# Nanobody substitutions against ribosome-binding factor A

Target, ribosome-binding factor A from Clostridia: MIDLRRSDRVGDEIRRVVADIIQNEIKDPRLPPMVSVVEVRMSRDLSHAYLYISVMGDEQVRKDCEAALSSASGYIRRALTGRVRLRVAPELHFVIDHSIEHGARMIRLIDEAIGGSRKND

Starting nanobody, numbered sequentially along the chain: QVKLEESGGGLVQAGGSLRLSCAASERIFNSDYMAWFRQAPGAEREFVAVIAWRDGKTYYADSVKGRFTISRDNAKVTVYLQMNNLKREDTAVYFCAVLREERGRSGFEPKSYWGQGTQVTVSS

Structure prediction before any mutation:
Amino acid sequence: MIDLRRSDRVGDEIRRVVADIIQNEIKDPRLPPMVSVVEVRMSRDLSHAYLYISVMGDEQVRKDCEAALSSASGYIRRALTGRVRLRVAPELHFVIDHSIEHGARMIRLIDEAIGGSRKND
Amino acid sequence: QVKLEESGGGLVQAGGSLRLSCAASERIFNSDYMAWFRQAPGAEREFVAVIAWRDGKTYYADSVKGRFTISRDNAKVTVYLQMNNLKREDTAVYFCAVLREERGRSGFEPKSYWGQGTQVTVSS
């Protein structure tokens, strides 16, 4: 078992709290019913939280979810203040992923790992 | 930064089998992929197999489909490549990689972390 850093533990705590907030406190109709907080990555100074969100649906569902979460960002950030042990709540960044886009992302990451464009145009 | 250590390479007769292992030094995120690539002498590095860390879904290059299997052990933070029915053209240095996106200067950018590679040699 790899030892978790403090930023990893804070990220896991934020993941659970934000999942609860999204499920129980966000009433925006643009928020789709199948929203999962997959992972939260913290910056080293804990001032930024990158929230990886998975939704079921197409690009329109992703856009609607992104709009809903962006609109709720201030609310979510304030709600975190009383629920996690941080001096200052982090700035929230939402990265929304959906099932249709998953394969294209994988292919791009593989191509970039090989070195992107071939030397010949 | 995540460090990767491959093992299990070696010399094997054509038709034989080998199992490669790659252990990660740090947590692999659910949004990450772990992959195997290979590079034969004088050739460009090529994709072999990938596993999505979140759900374990796997994908393979056509040249190895049906012969190679990528798998993982979450608790050991380790990925495996089972190579069956090996052919002379499978001879290469095999590299394990973590593929992810990280915040860069222009938003989120691809980032890969690599092991040092392990040699697989298939003799006739």
């Amino acid at each position: 078992m790899i030892d978790l850093r403090r930023s990893d533990r804070v990220g896991d705590e934020i993941r659970r709290v934000v999942a609860d907030i999204i499920q129980n406190e966000i009433k925006d109709p643009r928020l789709p019913p199948m929203v999962s907080v997959v992972e939260v990555r913290m910056s080293r100074d804990l001032s930024h939280a990158y929230l990886y969100i998975s939704v079921m649906g197409d690009e329109q569902v992703r856009k609607d979810c992104e709009a809903a979460l962006s609109s709720a960002s201030g609310y979510i950030r304030r709600a975190l203040t009383g629920r996690v042990r941080l001096r200052v709540a982090p700035e929230l960044h939402f990265v929304i992923d959906h099932s249709i886009e998953h394969g294209a992302r994988m292919i791009r990451l593989i191509d970039e790992a090989i070195g992107g464009s071939r030397k010949n145009d | 930064q995540v460090k990767l250590e491959e093992s299990g390479g070696g010399l094997v007769q054509a038709g034989g089998s080998l199992r490669l292992s790659c252990a990660a030094s740090e947590r692999i995120f659910n949004s990450d992929y772990m992959a195997w690539f290979r590079q034969a002498p004088g050739a460009e590095r090529e994709f072999v197999a990938v596993i999505a860390w979140r759900d374990g879904k796997t994908y393979y290059a056509d040249s190895v489909k049906g012969r190679f299997t990528i798998s993982r052990d979450n608790a050991k933070v380790t990925v495996y490549l089972q190579m069956n029915n090996l052919k002379r053209e499978d001879t290469a240095v095999y590299f394990c990689a973590v593929l992810r996106e990280e915040r860069g200067r222009s938003g989120f950018e691809p980032k890969s972390y690599w092991g040092q590679g392990t040699q697989v040699t298939v003799s006739s």

All structures and changes in binding described here are computational predictions rather than measurements.

1. The first variant is F29S+Y33A+M34V+S112A. Binder F29 lies against target E39 and R41, while Y33 hydrogen-bonds to target H102 and contacts M106 and L109. Binder M34 and S112 make little or no contact. The predicted interaction suffers, so the starting sequence remains the working design. No reliable binding mode emerges, plausibly because both aromatic anchors in CDR1 are gone.

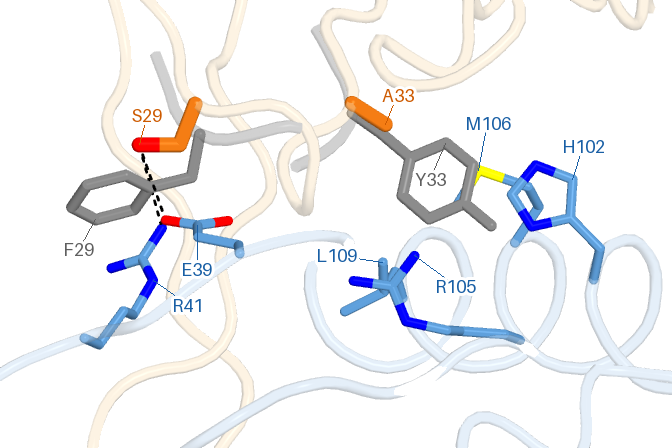
Y33A and F29S near target E39, R41, H102, M106 and L109, with old side chains gray, new ones orange and target residues blue. Only one of the repeated predictions is pictured each time, with dashes for its possible hydrogen bonds; only those that persist from model to model count as bonds in the text.

2. F29M+D32G changes the same ring and an aspartate that forms a salt bridge with target R41. This variant is flagged as probably looser than the working design. The model cannot place it with confidence. Methionine lacks a flat face and glycine loosens the backbone, so either could be responsible.

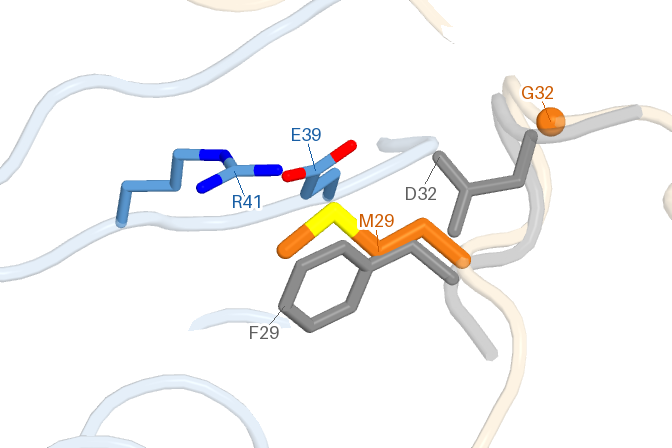
F29M and D32G near target E39 and R41.

3. F29M+S112N keeps the aspartate and instead changes a CDR3 serine that grazes target A113. It is expected to weaken the complex. Placement is again uncertain, and suspicion falls on the shared substitution, F29M, although it is never tested alone.

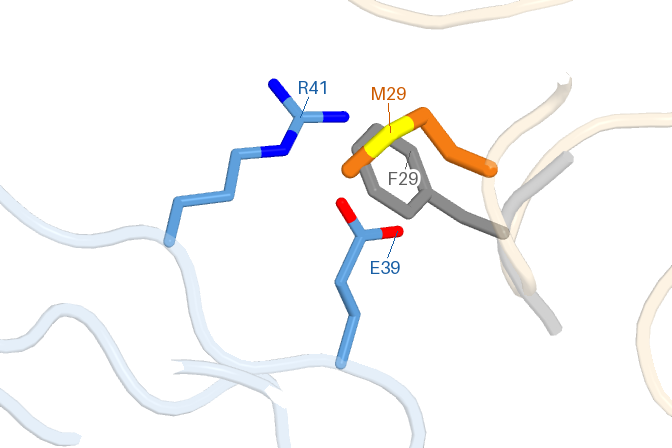
F29M near target E39 and R41.

4. F108L+K111Y alters CDR3, where F108 rests on target Y50 and V95 and K111 has no steady partner. The modelled interaction benefits, and this becomes the working design. L108 still contacts target Y50, Y111 hydrogen-bonds to target D121, and binder E102 gains a salt bridge with target R41. Some contacts elsewhere lapse. The loop may settle better against the target's sheet, but the two contributions cannot be separated here.

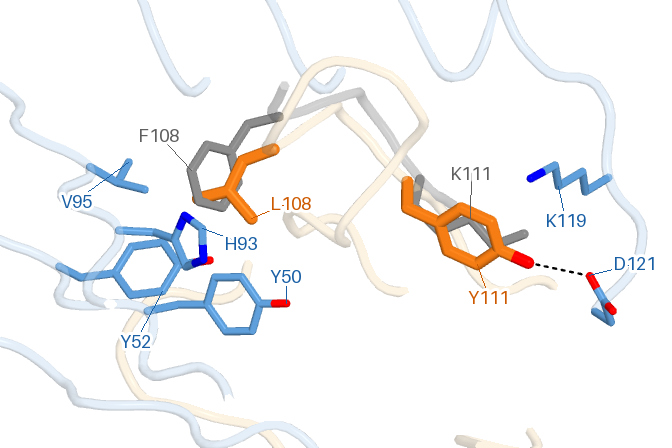
F108L and K111Y near target Y50, V95 and D121.

5. F29Y adds a hydroxyl to the ring lying on target E39 and R41. The prediction is a tighter complex than the working design's, and the substitution is kept. Y29 preserves that packing and reaches target D8, which it touches and hydrogen-bonds to. Tyrosine probably suits this charged patch because its ring covers the long side chains while its hydroxyl donates to a carboxylate.

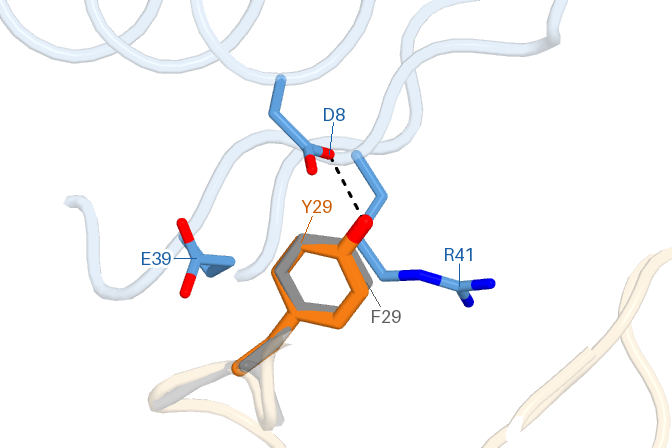
F29Y near target D8, E39 and R41.

6. In Y33T+R54S, the original tyrosine contacts target H102, M106 and L109, and the CDR2 arginine contacts target V38 and S54. The pair is expected to weaken the complex greatly. No dependable structure results. Threonine is probably too short to cover the helix as tyrosine does, though the lost arginine could also matter.

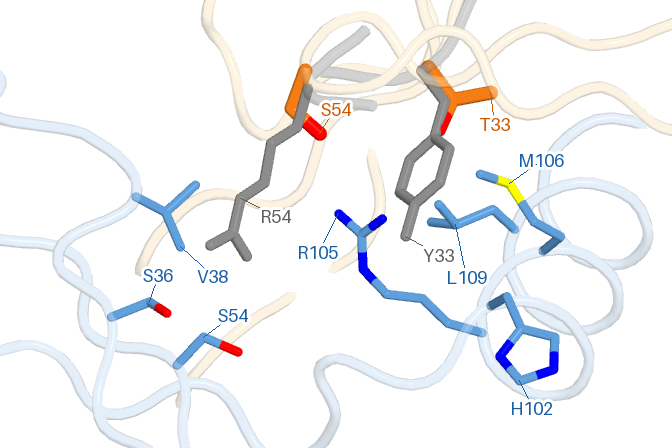
Y33T and R54S near target V38, S54, H102, M106 and L109.

7. R103P replaces a CDR3 arginine that hydrogen-bonds to target Y50. The computed interaction benefits, and proline joins the working design. P103 nestles against target R41, M42, S43 and Y50, while binder S31 gains hydrogen bonds to target E39. The compact ring probably fits this surface and stiffens the loop. Removing a positive charge near target R41 may also help.

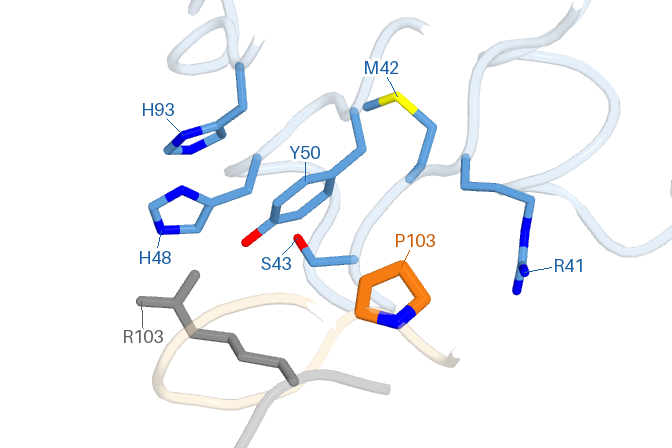
R103P near target R41, M42, S43 and Y50.

8. Y29W+Y33V+L108I+P110R changes both CDR1 tyrosines, a leucine touching target Y50 and Y52, and a proline touching target E112. It is flagged as probably far looser than the working design. W29 keeps its packing but loses the hydrogen bond to target D8, V33 reaches only target M106, and I108 only target Y50. R110 pairs with target E112 but also approaches the like-charged R108. The lost tyrosine contacts are a likely part of the cost.

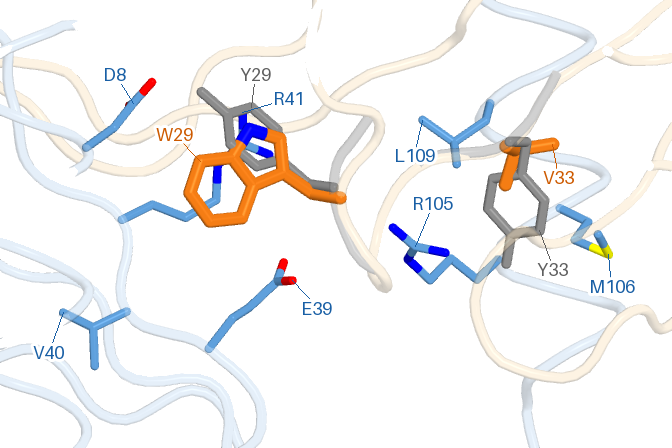
Y29W and Y33V near target D8, E39, R41, M106 and L109.

9. V50I+R54S+K57S+G107E falls mostly in CDR2. Binder V50 touches target M106, R54 touches target V38 and S54, K57 has no steady partner, and G107 only brushes target Y50. The set is expected to strengthen the complex, and all four substitutions are carried forward. I50 extends to target I110, binder S54 hydrogen-bonds to target H102, and S57 and A52 close against the same histidine. The backbone of E107 bonds to target Y50. Smaller side chains may let CDR2 approach the helix, though no substitution can be credited alone. R54S is evidently tolerated here, which points toward Y33T as the problem in variant 6.

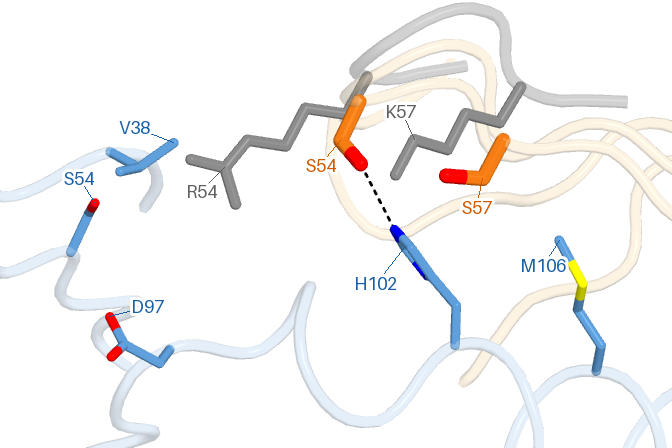
R54S and K57S near target V38, S54, H102 and M106.

10. S31D+S57T+T58S+P110N replaces serines that contact target E39 and Y52 (S31) and H102 (S57), a threonine grazing target M106, and the proline on target E112. The predicted interaction suffers severely. D31 gives up target E39 for H98 and R105, N110 hydrogen-bonds to target E112, and T57 and S58 keep similar contacts. Binder S54 loses its bond to target H102. Aspartate cannot donate a hydrogen bond to glutamate as serine can, which may explain part of the loss.

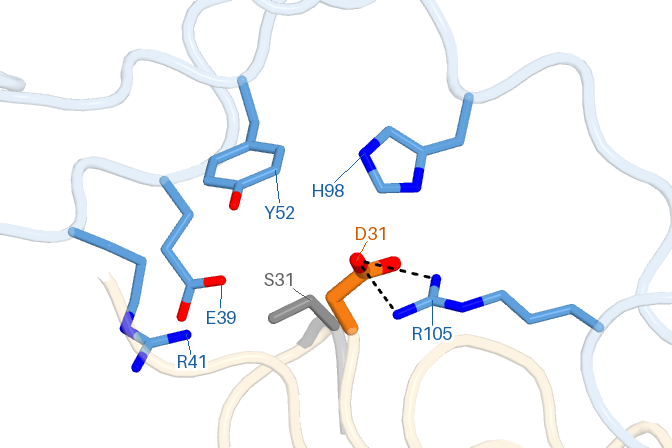
S31D near target E39, Y52, H98 and R105.

11. Y29E+N30F+S54N+G104M involves the tyrosine bonded to target D8, an asparagine on target V38 and E39, the serine bonded to target H102, and a glycine whose backbone bonds to target Y50. Binding is predicted to be far looser than in the working design. F30 and N54 retain their predecessors' contacts, but M104 makes no steady contact and E29 sits close to target D8 and E39. Charge repulsion and the lost backbone bond are both plausible causes.

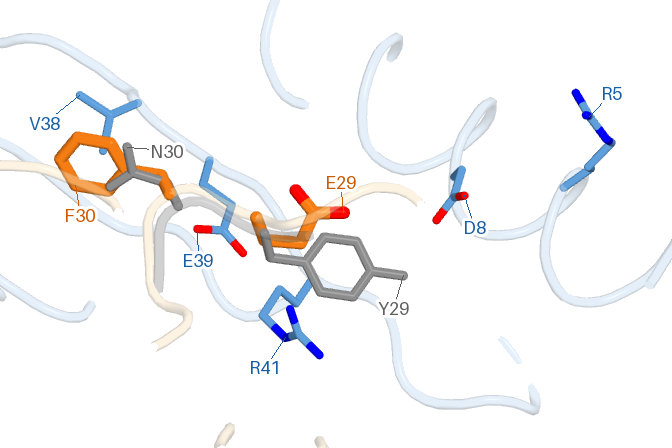
Y29E and N30F near target D8, V38, E39 and R41.

12. Y29S exchanges the ring spanning target D8, E39 and R41 for a short side chain that also bears a hydroxyl. It is expected to weaken the complex sharply. S29 hydrogen-bonds to target E39 but loses the packing, and new salt bridges from binder R27 and D32 do not compensate. A hydroxyl seems insufficient without the ring that positions it.

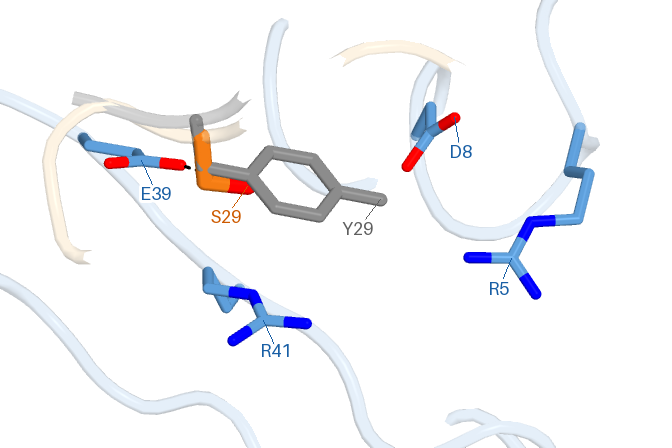
Y29S near target D8, E39 and R41.

13. L108F restores the original phenylalanine where leucine now contacts target Y50. The modelled interaction suffers heavily. F108 still touches that tyrosine, so its own contacts do not explain the result. Binder E26, S31 and P103 each lose a contact, suggesting that the larger ring shifts the fit. This reversal supports leucine's value in the current design.

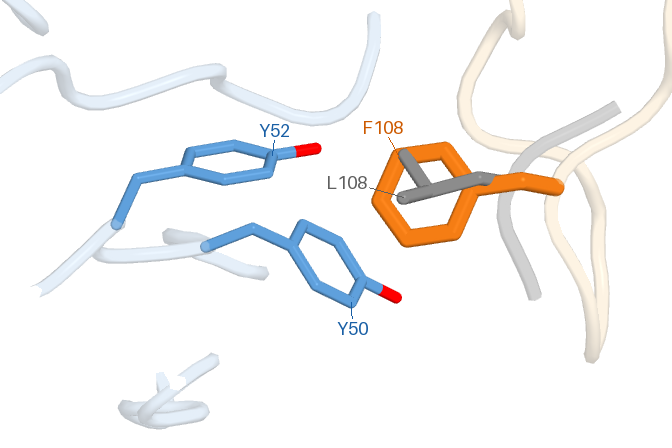
L108F near target Y50 and Y52.

14. N30A+S112R changes the asparagine on target V38 and E39 and the serine on target A113. It is flagged as probably looser than the working design. A30 keeps the backbone bond to target E39 but no longer reaches V38, while R112 adds contacts with target E112. The lost packing may outweigh that gain, or arginine may carry its own cost.

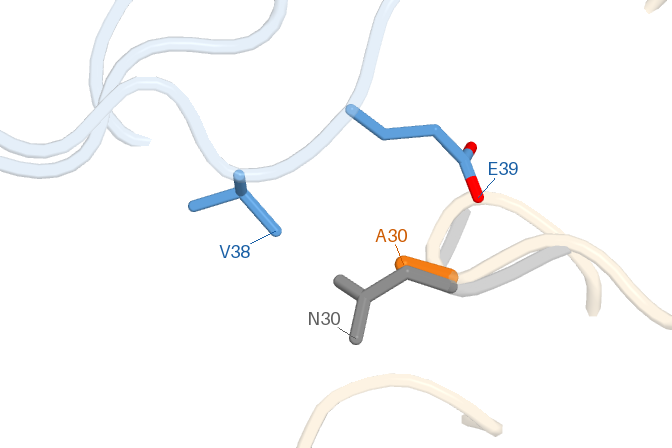
N30A near target V38 and E39.

15. Y33D+A52I+P103N+P110D alters the tyrosine and alanine that meet target H102, the proline against target R41 to S43, and the proline on target E112. The combination is expected to weaken the complex greatly. The model finds no convincing arrangement. Possible reasons include charge beside the hydrophobic helix face, crowding at the histidine and a more flexible CDR3.

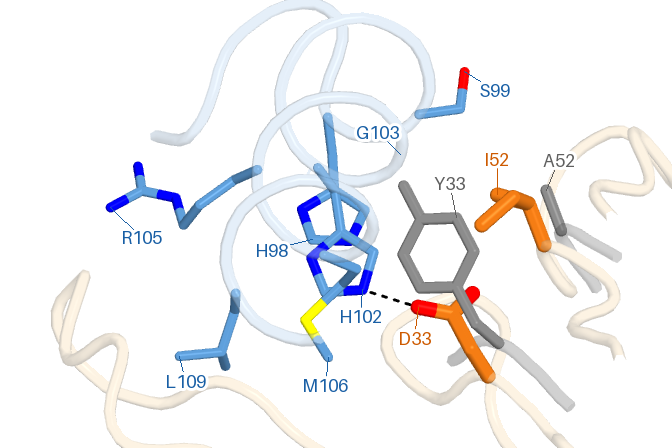
Y33D and A52I near target H102, R105, M106 and L109.

16. Y29V puts a branched, nonpolar side chain in place of the tyrosine on target D8, E39 and R41. The computed interaction suffers badly. V29 still touches target E39 and R41 but cannot reach D8, and binder E26 loses its salt bridge with target R5. Hydrophobicity alone apparently cannot replace tyrosine's reach and hydroxyl.

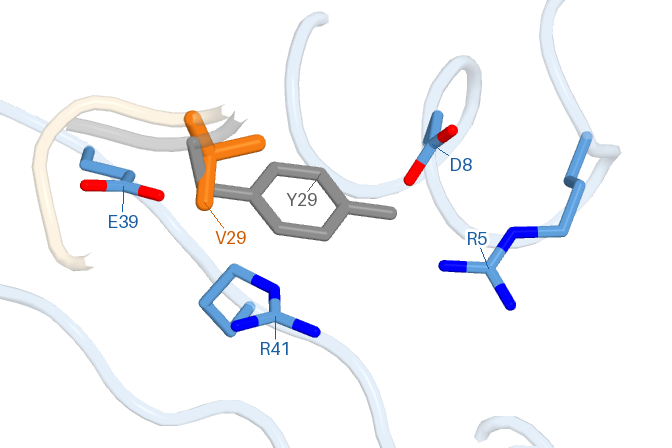
Y29V near target D8, E39 and R41.

17. N30D turns the amide lying on target V38 and E39 into a carboxylate. The prediction is a looser complex than the working design's. D30 keeps the backbone bond but loses the packing and brings a negative charge close to target E39. Since the shape hardly changes, repulsion is the likely cause.

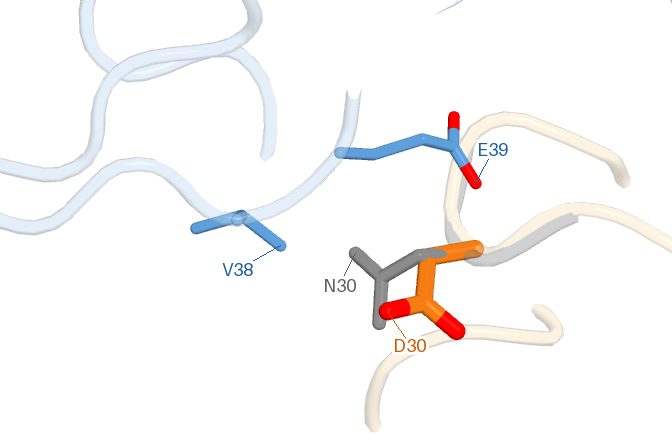
N30D near target V38 and E39.

18. E101Y+R105Y replaces a glutamate that forms salt bridges with target R105 and R108, and a binder arginine whose backbone bonds to target H48. The pair is expected to weaken the complex greatly. Both positions keep their backbone hydrogen bonds, and Y101 lies against target R105, R108 and L109. That packing probably cannot replace the salt bridges, although the second substitution may contribute.

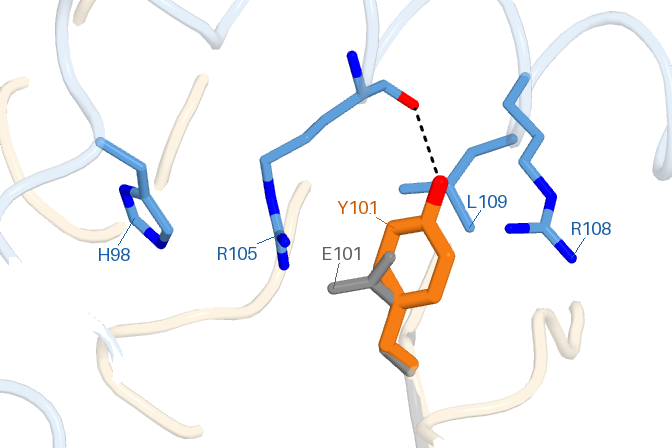
E101Y near target R105, R108 and L109.

The best design overall is variant 9, which carries F29Y+V50I+R54S+K57S+R103P+G107E+F108L+K111Y. It has a confidently modelled interface and is predicted to bind far better than the starting nanobody.

Final sequence: QVKLEESGGGLVQAGGSLRLSCAASERIYNSDYMAWFRQAPGAEREFVAIIAWSDGSTYYADSVKGRFTISRDNAKVTVYLQMNNLKREDTAVYFCAVLREEPGRSELEPYSYWGQGTQVTVSS

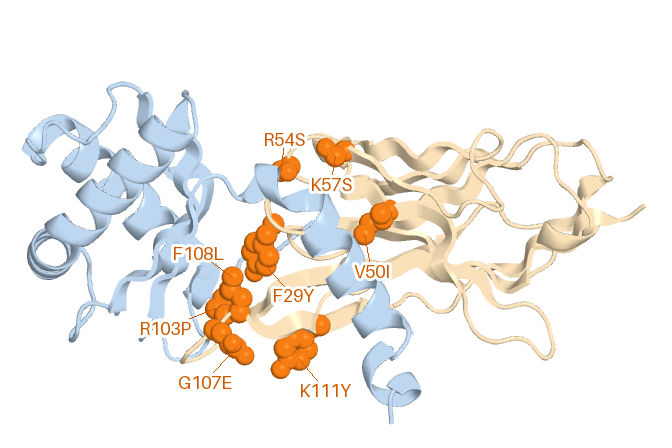
The final complex, with the target pale blue, the binder pale orange and side chains that differ from the start as orange spheres.

The predictions favor a binder that grips both the target's sheet and its helix from H102 to I114. On the sheet side, the clearest preferences are tyrosine at binder position 29, spanning target D8, E39 and R41, proline at 103, and leucine rather than phenylalanine at 108 beside target Y50. Neutral polar residues at binder positions 30 and 31 suit target E39.

On the helix, the favored design keeps Y33 and surrounds target H102 with small side chains at binder positions 52, 54 and 57. Binder F37, F47, I50, L99 and W114 cover the hydrophobic face, and E101 pairs with target R105 and R108. These preferences rest on modelled contacts and combined substitutions, so they are less certain.

The predictions disfavor shrinking either CDR1 tyrosine, placing acidic side chains at binder positions 29 to 31 near target D8 and E39, and trading the salt bridges of binder E101 for bulk.